Antibody Fv variants against a phage gp6-like head-tail connector protein

The target was the phage gp6-like head-tail connector protein from Eubacteriales: MDKQKVKEYLRVDFDEDDGIIEQMMAAAENYIIAAVGKYDSSNEKANMLFMALVQDLYDNRTLMVTEQQKKRMSYTFGSIILQLQLQYEEVT

The starting Fv, with its heavy and light chains each numbered sequentially, was: VH: QVQLQQSGPRLVRPSQTLSLTCAISGDSISTSKSFLSWIRQSPSRGLEWLGRTSVKNKSRDDYAVSVKSRITVNPDTSRNQFTLQLNSVTPEDTALYYCARLVLLDDEDNVLTEYWGQGTLVTVSS VL: QSALTQPASVSGSPGQSITISCTGTSSDIELRGLISWYQQHPDKAPKVLLYEVSKRPSGVSSRFSGSKSGNTASLTISGLQAEDQADYHCSSGAADFGQVFGGGTKLTVL

This is the structural model for those sequences.
């Protein structure tokens, strides 16, 4: 996911937060990899999770995904997470 | 078409282990995208989800808190089946037991579907 | 007790619309996207009618619809028919937790 698009989604038009936004983006990607197996930035379902989590991190000024934020993701996006887990469960 | 066929004993004594088997036909559990689950139903508690396994990724396995210390769900890919083991049963475990398979039919349309076995009534009694 | 509360029974006449409620906590209903409804005829396994609050699997009649408002999810059956006489169960799930079910509602078609 492109940082400029993330800033547009967050409605941030200044650069002072670029560093922490990049950290939040990395944290969101790591959460998705742990939750469903990989992050595919061309996948619309994965991008919904990514943007929602970056928004939550930014609103709370957290640089690491908390257990409470993980629980919120599991509740709000439970069906999407299960679908992605099934989509990526394979294979070898 | 996919079908789930259950087998197992109908009477189990208290303190013993309840073992049930769910055989799947029409699809392979080793190569398909699914979670394999057990659910039970009783007049007093209604439907109660017990647990699930993701055949290839044990970190995706999950079990209900009420049975977590006593339950095991094991896939057997060589026989295309999965089992429930519930240890140390009491009369409160008397129920109609169902196996179920949650499947993603179409990645792009987000179509989830769920196949259920026919049910096995298990009585736990002296 | 069931984590989700449903009325024990509901009745209606052929052609009417009826609604079955499913009430829980904020964490079980309001905040969850994975809300499902099941139909269960006597001596049969439950069959999924709706998932994700309002999505119908292939083969489920458009007479079945679902909604959610606050802590209450609702199943509506329009154009009630005799074969709709069954038990109806709601459930709520999450990715890191399977499902919790309502106590079930027996629908009688008079």
């Amino acid at each position: 996911m492109d940082k400029q698009k993330v800033k547009e989604y967050l409605r941030v038009d200044f650069d002072e937060d670029d560093g922490i936004i990049e950290q939040m983006m990395a944290a969101a990607e790591n959460y998705i990899i742990a939750a469903v197996g990989k992050y595919d930035s061309s996948n619309e379902k994965a991008n919904m999770l990514f943007m929602a989590l970056v928004q939550d991190l930014y609103d709370n000024r957290t640089l690491m995904v908390t257990e409470q934020q993980k629980k919120r993701m599991s509740y709000t996006f439970g069906s999407i997470i299960l679908q992605l887990q099934l989509q990526y469960e394979e294979v070898t | 078409q996919v079908q789930l066929q259950q087998s197992g004993p109908r009477l189990v004594r208290p303190s013993q282990t309840l073992s049930l088997t769910c055989a799947i036909s029409g699809d392979s559990i080793s190569t398909s995208k699914s979670f394999l689950s057990w659910i039970r139903q009783s007049p007093s508690r209604g439907l109660e989800w017990l647990g699930r396994t993701s055949v290839k990724n044990k970190s995706r396995d999950d079990y209900a808190v009420s049975v977590k210390s006593r339950i095991t769900v094991n896939p057997d890919t060589s026989r295309n089946q999965f089992t429930l083991q519930l240890n140390s049963v009491t009369p409160e475990d008397t129920a109609l037991y169902y196996c179920a398979r949650l499947v993603l039919l179409d990645d792009e349309d987000n179509v989830l579907t769920e196949y259920w076995g026919q049910g096995t009534l298990v009585t736990v009694s002296s | 007790q069931s984590a989700l509360t449903q009325p024990a029974s509901v009745s209606g006449s052929p052609g009417q619309s009826i609604t079955i409620s499913c009430t829980g906590t904020s964490s079980d209903i309001e905040l969850r996207g994975l809300i499902s409804w099941y139909q269960q005829h006597p001596d049969k396994a439950p069959k999924v009618l709706l998932y994700e609050v309002s999505k119908r699997p292939s083969g489920v009649s458009s007479r079945f619809s679902g909604s959610k408002s606050g802590n209450t999810a609702s199943l509506t059956i329009s154009g009630l028919q005799a074969e709709d006489q069954a038990d109806y169960h709601c459930s709520s799930g999450a990715a890191d937790f399977g499902q919790v079910f309502g106590g079930g509602t027996k629908l009688t078609v008079l």

All structures and effects on binding were computed, and none was tested by experiment.

Trial 1. Heavy serine 34, in CDR-H1, was changed to arginine. The serine had only grazed target Leu86 and Glu89. The predicted interaction lost much of its strength against the incumbent, here the starting design. The variant could not be placed reliably on the target, so its contacts offered no explanation.

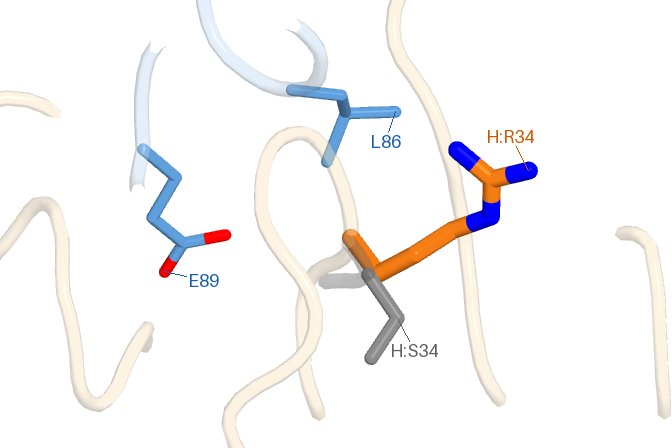
Heavy serine 34 (gray) to arginine (orange), overlaid on the earlier design's pose, with target Leu86 and Glu89 in blue. Dashes in these pictures mark polar contacts in a single prediction; a bond that most other predictions lack is treated as absent in the text.

Trial 2. Light aspartate 96, in CDR-L3, was changed to lysine. Both its backbone and its side chain had hydrogen-bonded to target Ser74. Binding was expected to be far weaker than the incumbent's. No dependable complex emerged, possibly because the lysine side chain cannot accept a hydrogen bond as a carboxylate does.

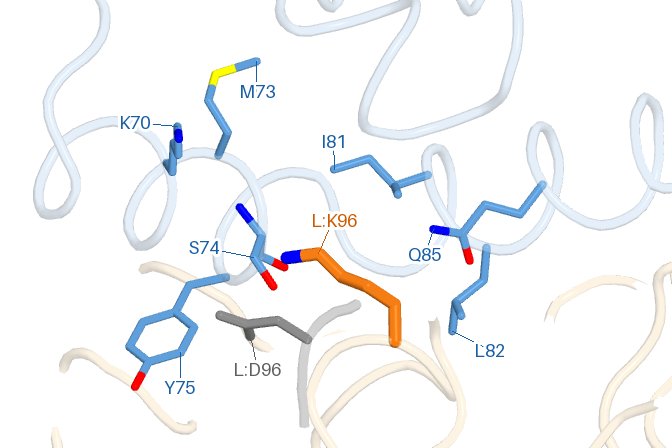
Light aspartate 96 to lysine, overlaid on the earlier pose, with target residues including Lys70, Ser74 and Tyr75.

Trial 3. Heavy phenylalanine 35, a CDR-H1 residue resting against target Leu82 and Leu86, was changed to leucine. The estimate was that this greatly weakened binding. The binding geometry was uncertain, leaving the cause unresolved.

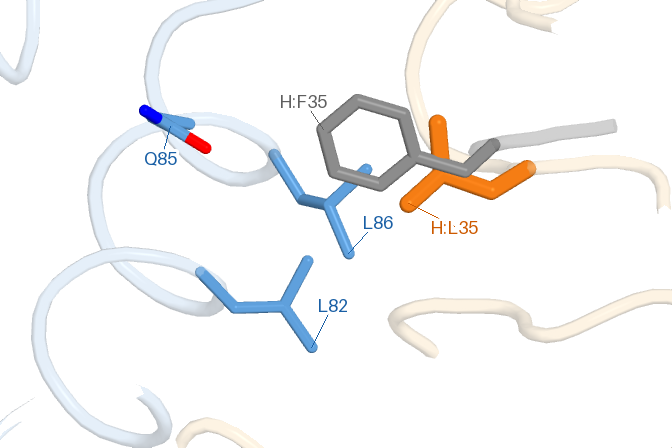
Heavy phenylalanine 35 to leucine, with target Leu82, Gln85 and Leu86.

Trial 4. Heavy serine 54, in CDR-H2 and in marginal contact with target Glu89, was changed to histidine. The modelled interaction lost strength against the incumbent. No trustworthy arrangement of the complex was available to show why.

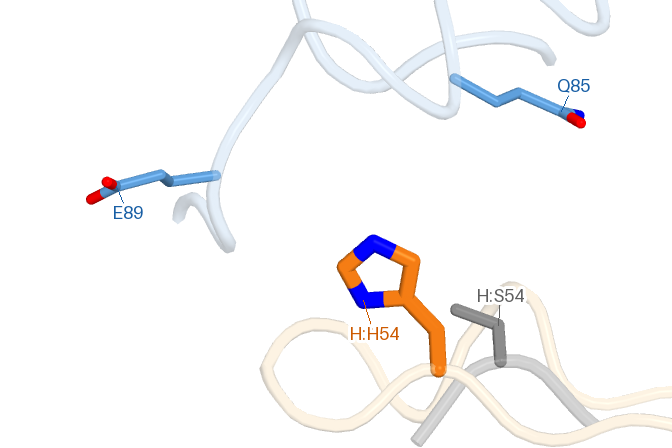
Heavy serine 54 to histidine, with target Gln85 and Glu89.

Trial 5. Heavy leucine 112, in CDR-H3, was changed to histidine. The leucine had lain against target Gln83. Binding was expected to be on par with that of the incumbent, which was retained. His112 only brushed target Leu82, and the Fv shifted. Heavy Lys56 gained a salt bridge to target Glu89 and a backbone hydrogen bond to Glu90, while heavy Asn57 bonded to the backbone of target Val36. Light Gly33 lost its backbone bond to target Tyr75, so gains and losses may have cancelled.

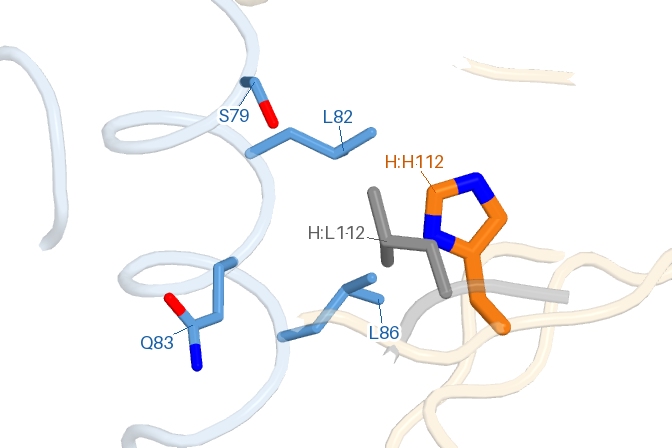
Heavy leucine 112 to histidine, with target Ser79, Leu82, Gln83 and Leu86.

Trial 6. Heavy lysine 33, in CDR-H1, was changed to tyrosine. The lysine had packed along target Leu86 and Gln87. The replacement was predicted to weaken binding severely. New contacts could not be assigned with confidence, but a rigid ring may have fitted poorly where a flexible chain had lain.

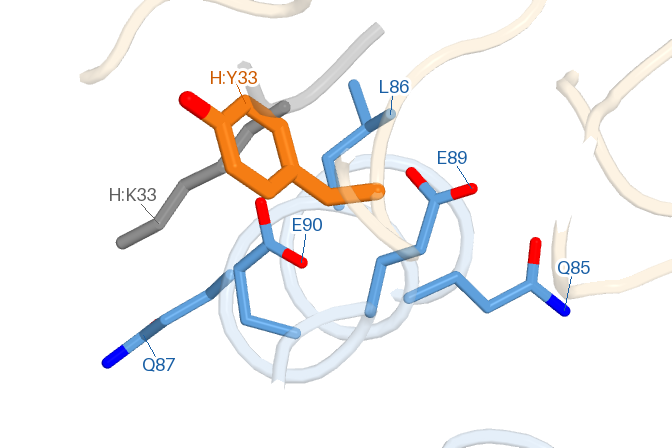
Heavy lysine 33 to tyrosine, overlaid on the earlier pose, with target residues including Leu86, Gln87 and Glu89.

Trial 7. Heavy serine 34, at the fringe of target Leu86 and Glu89, was changed to lysine. The computed interaction fell far below the incumbent's in strength, and no reliable placement was obtained. Together with the arginine result, this suggested that the position tolerated long, positively charged side chains poorly, although length and charge were not separated.

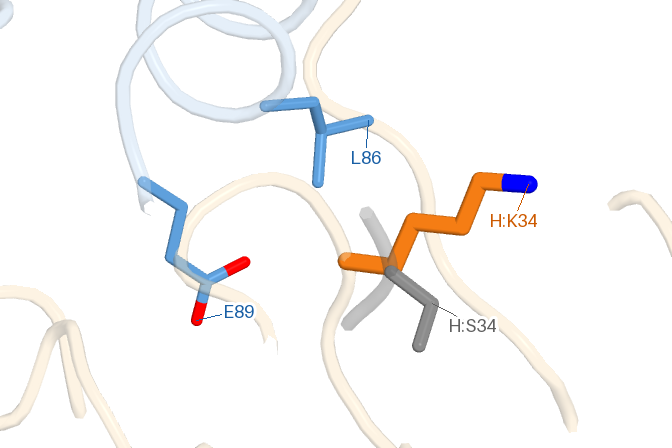
Heavy serine 34 to lysine, overlaid on the earlier pose, with target Leu86 and Glu89.

Trial 8. Heavy serine 54, which scarcely reached target Glu89, was changed to phenylalanine. Binding was expected to be stronger than the incumbent's, and the variant took its place. The ring packed against Glu89, although heavy Arg60 and Asn110 lost their packing with target Val36 and Gln83, respectively. A nonpolar side chain plausibly covered the aliphatic part of the glutamate better than the small serine or the more polar histidine could.

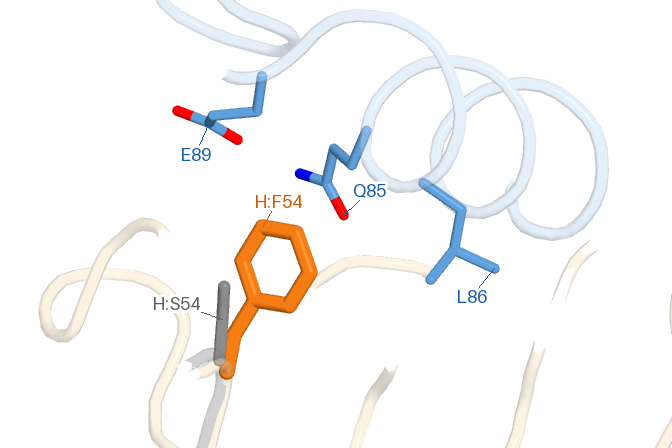
Heavy serine 54 to phenylalanine, with target Gln85, Leu86 and Glu89.

Trial 9. Light glycine 33, in CDR-L1, was changed to aspartate. The glycine had shared a backbone hydrogen bond with target Tyr75. The estimate was that this strengthened binding, and it was carried forward with heavy Phe54. Asp33 kept that bond, packed against target Phe77 and Gly78, and hydrogen-bonded to the backbone of Gly78 and Ser79. Light Leu34 gained contact with target Gly78 and Leu82. Light Ala95 and Asp96 each lost a backbone bond to target Ser74, though Asp96 now packed against it. The benefit probably came from pairing a carboxylate with exposed amide groups near the start of a helix.

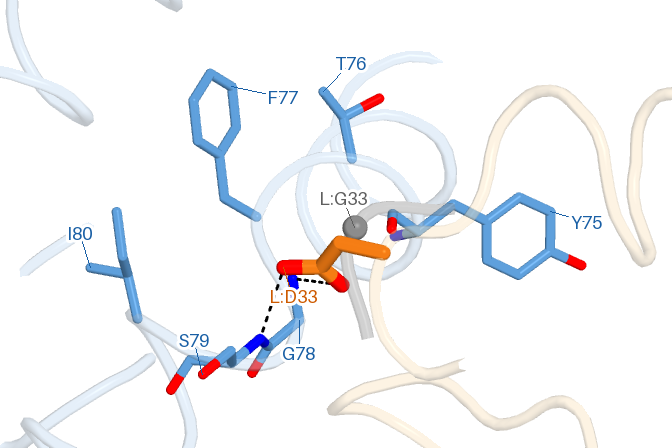
Light glycine 33 to aspartate, with target Tyr75 through Ile80.

Trial 10. Heavy phenylalanine 35, still against target Leu82 and Leu86, was changed to alanine. The predicted interaction gained strength, and this variant became the incumbent. Ala35 hardly reached Leu86, but heavy Phe54 gained packing with target Leu82 and Gln85, as did heavy Lys33 with target Gln87. Heavy Arg60 lost its bond to the backbone of target Ala35, and light Asp33 and Leu34 lost contact with target Phe77 and Leu82, respectively. Removing one ring may have let the other settle onto the hydrophobic patch. The leucine of trial 3 had been tried without Phe54 to compensate, which could explain the opposite result.

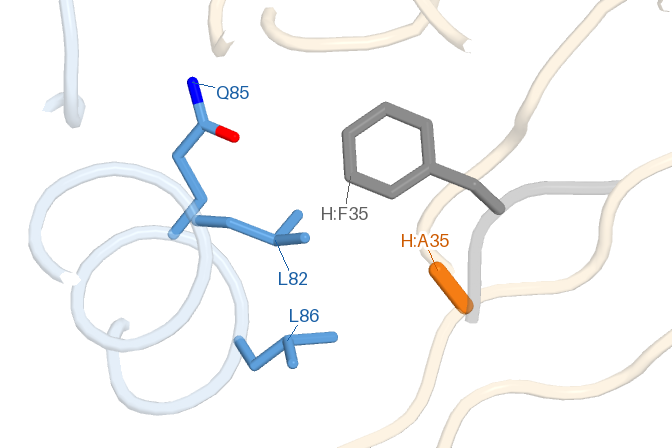
Heavy phenylalanine 35 to alanine, with target Leu82, Gln85 and Leu86.

Trial 11. Light leucine 34, a CDR-L1 residue lying against target Gly78 and Ser79, was changed to tryptophan. Binding was expected to be weaker than the incumbent's. The indole contacted target Ser79 and Leu82, but heavy Leu102 and Leu112 came away from target Leu86 and Gln83, and light Leu31 lost its backbone bond to target Thr76. The added bulk probably displaced neighbouring contacts.

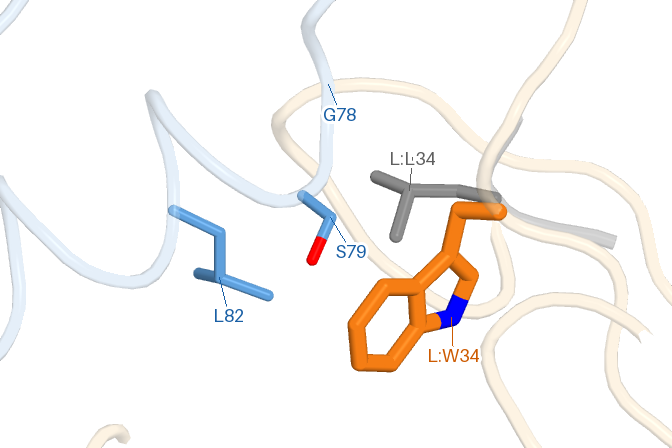
Light leucine 34 to tryptophan, with target Gly78, Ser79 and Leu82.

Trial 12. Light arginine 32, in CDR-L1 and packed against target Tyr75, was changed to serine. The replacement was predicted to weaken binding. Ser32 only grazed the tyrosine, light Asp33 lost its backbone bond to it, and heavy Leu102 and Leu112 again parted from target Leu86 and Gln83. A long side chain against the tyrosine may have helped hold the loop in place.

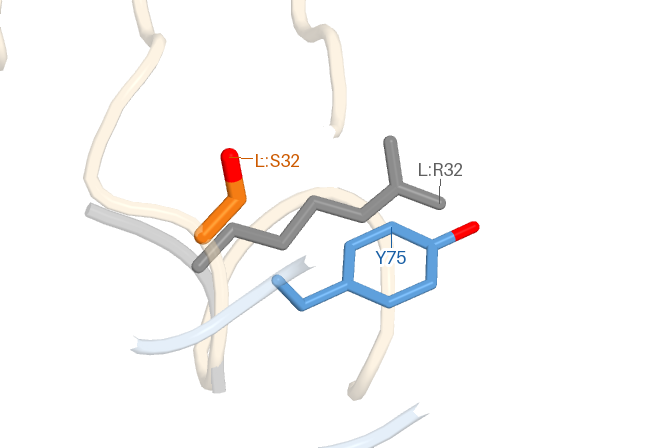
Light arginine 32 to serine, with target Tyr75.

Trial 13. Light aspartate 33 was changed to asparagine. The aspartate had bonded to the backbone of target Tyr75, Gly78 and Ser79 and packed against the last two. The modelled interaction lost strength against the incumbent. Asn33 kept those bonds, without the packing, and added one to the backbone of target Thr76, while heavy Arg60 gained one to that of target Ile33. The extra bonds did not account for the decline; a negative charge may have suited this end of the helix better than a neutral amide.

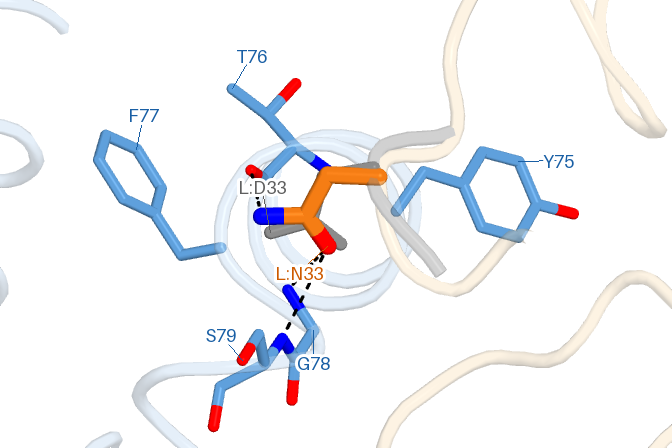
Light aspartate 33 to asparagine, with target Tyr75 through Ser79.

Trial 14. Heavy phenylalanine 54, by now covering target Leu82, Gln85 and Leu86, was changed to leucine. Binding was expected to be about equal to the incumbent's, and phenylalanine was kept. Leu54 still contacted Gln85 and Leu86, heavy Arg52 gained a hydrogen bond to target Gln85, and heavy Leu102 lost contact with target Leu86. Hydrophobic bulk appeared to matter more here than aromaticity.

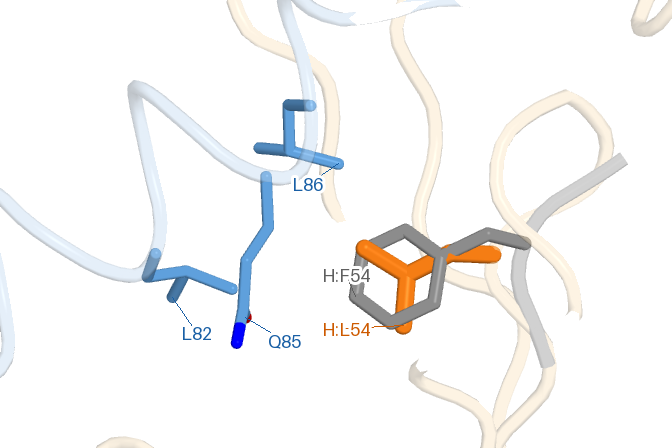
Heavy phenylalanine 54 to leucine, with target Leu82, Gln85 and Leu86.

Trial 15. Heavy leucine 102, a CDR-H3 residue seated against target Leu82 and Leu86, was changed to methionine. The estimate was that this sharply weakened binding. The complex could not be modelled with confidence, so a need for leucine's branched shape remained conjecture.

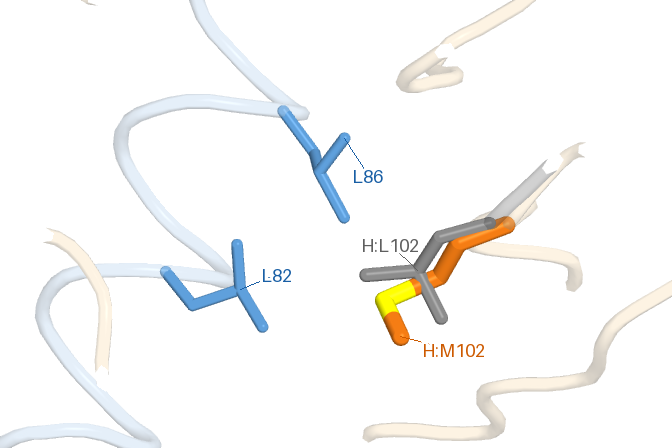
Heavy leucine 102 to methionine, with target Leu82 and Leu86.

The best design was that of trial 10, combining heavy serine 54 to phenylalanine, light glycine 33 to aspartate and heavy phenylalanine 35 to alanine. It was predicted to bind far more strongly than the start, through a confidently modelled interface. Its sequence was: VH: QVQLQQSGPRLVRPSQTLSLTCAISGDSISTSKSALSWIRQSPSRGLEWLGRTFVKNKSRDDYAVSVKSRITVNPDTSRNQFTLQLNSVTPEDTALYYCARLVLLDDEDNVLTEYWGQGTLVTVSS VL: QSALTQPASVSGSPGQSITISCTGTSSDIELRDLISWYQQHPDKAPKVLLYEVSKRPSGVSSRFSGSKSGNTASLTISGLQAEDQADYHCSSGAADFGQVFGGGTKLTVL

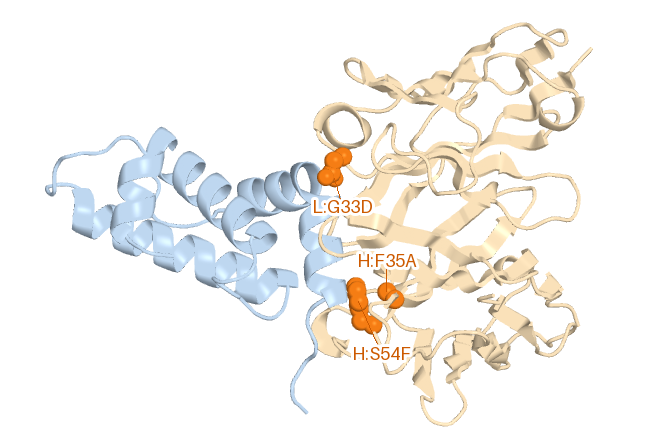
The whole final complex, with the target pale blue, the Fv pale orange and the side chains that differ from the start as orange spheres.

The predictions favored hydrophobic cover for target Leu82 and Leu86: leucine at heavy 102, phenylalanine or leucine at heavy 54, and alanine at heavy 35 once Phe54 was present, with heavy Lys33 alongside. Along target Ser74 to Ser79, they favored aspartate at light 33 and 96 for hydrogen bonding, and arginine at light 32 and leucine at light 34 for packing. Heavy Lys56 to Ser59 added polar contacts around target Glu89 and Glu90, but were not varied. The predictions disfavored long cationic side chains at heavy 34 and light 96, large rings at heavy 33 and light 34, histidine at heavy 54 and serine at light 32. Even conservative replacements were costly in the models, namely asparagine at light 33, methionine at heavy 102 and, in the starting design, leucine at heavy 35.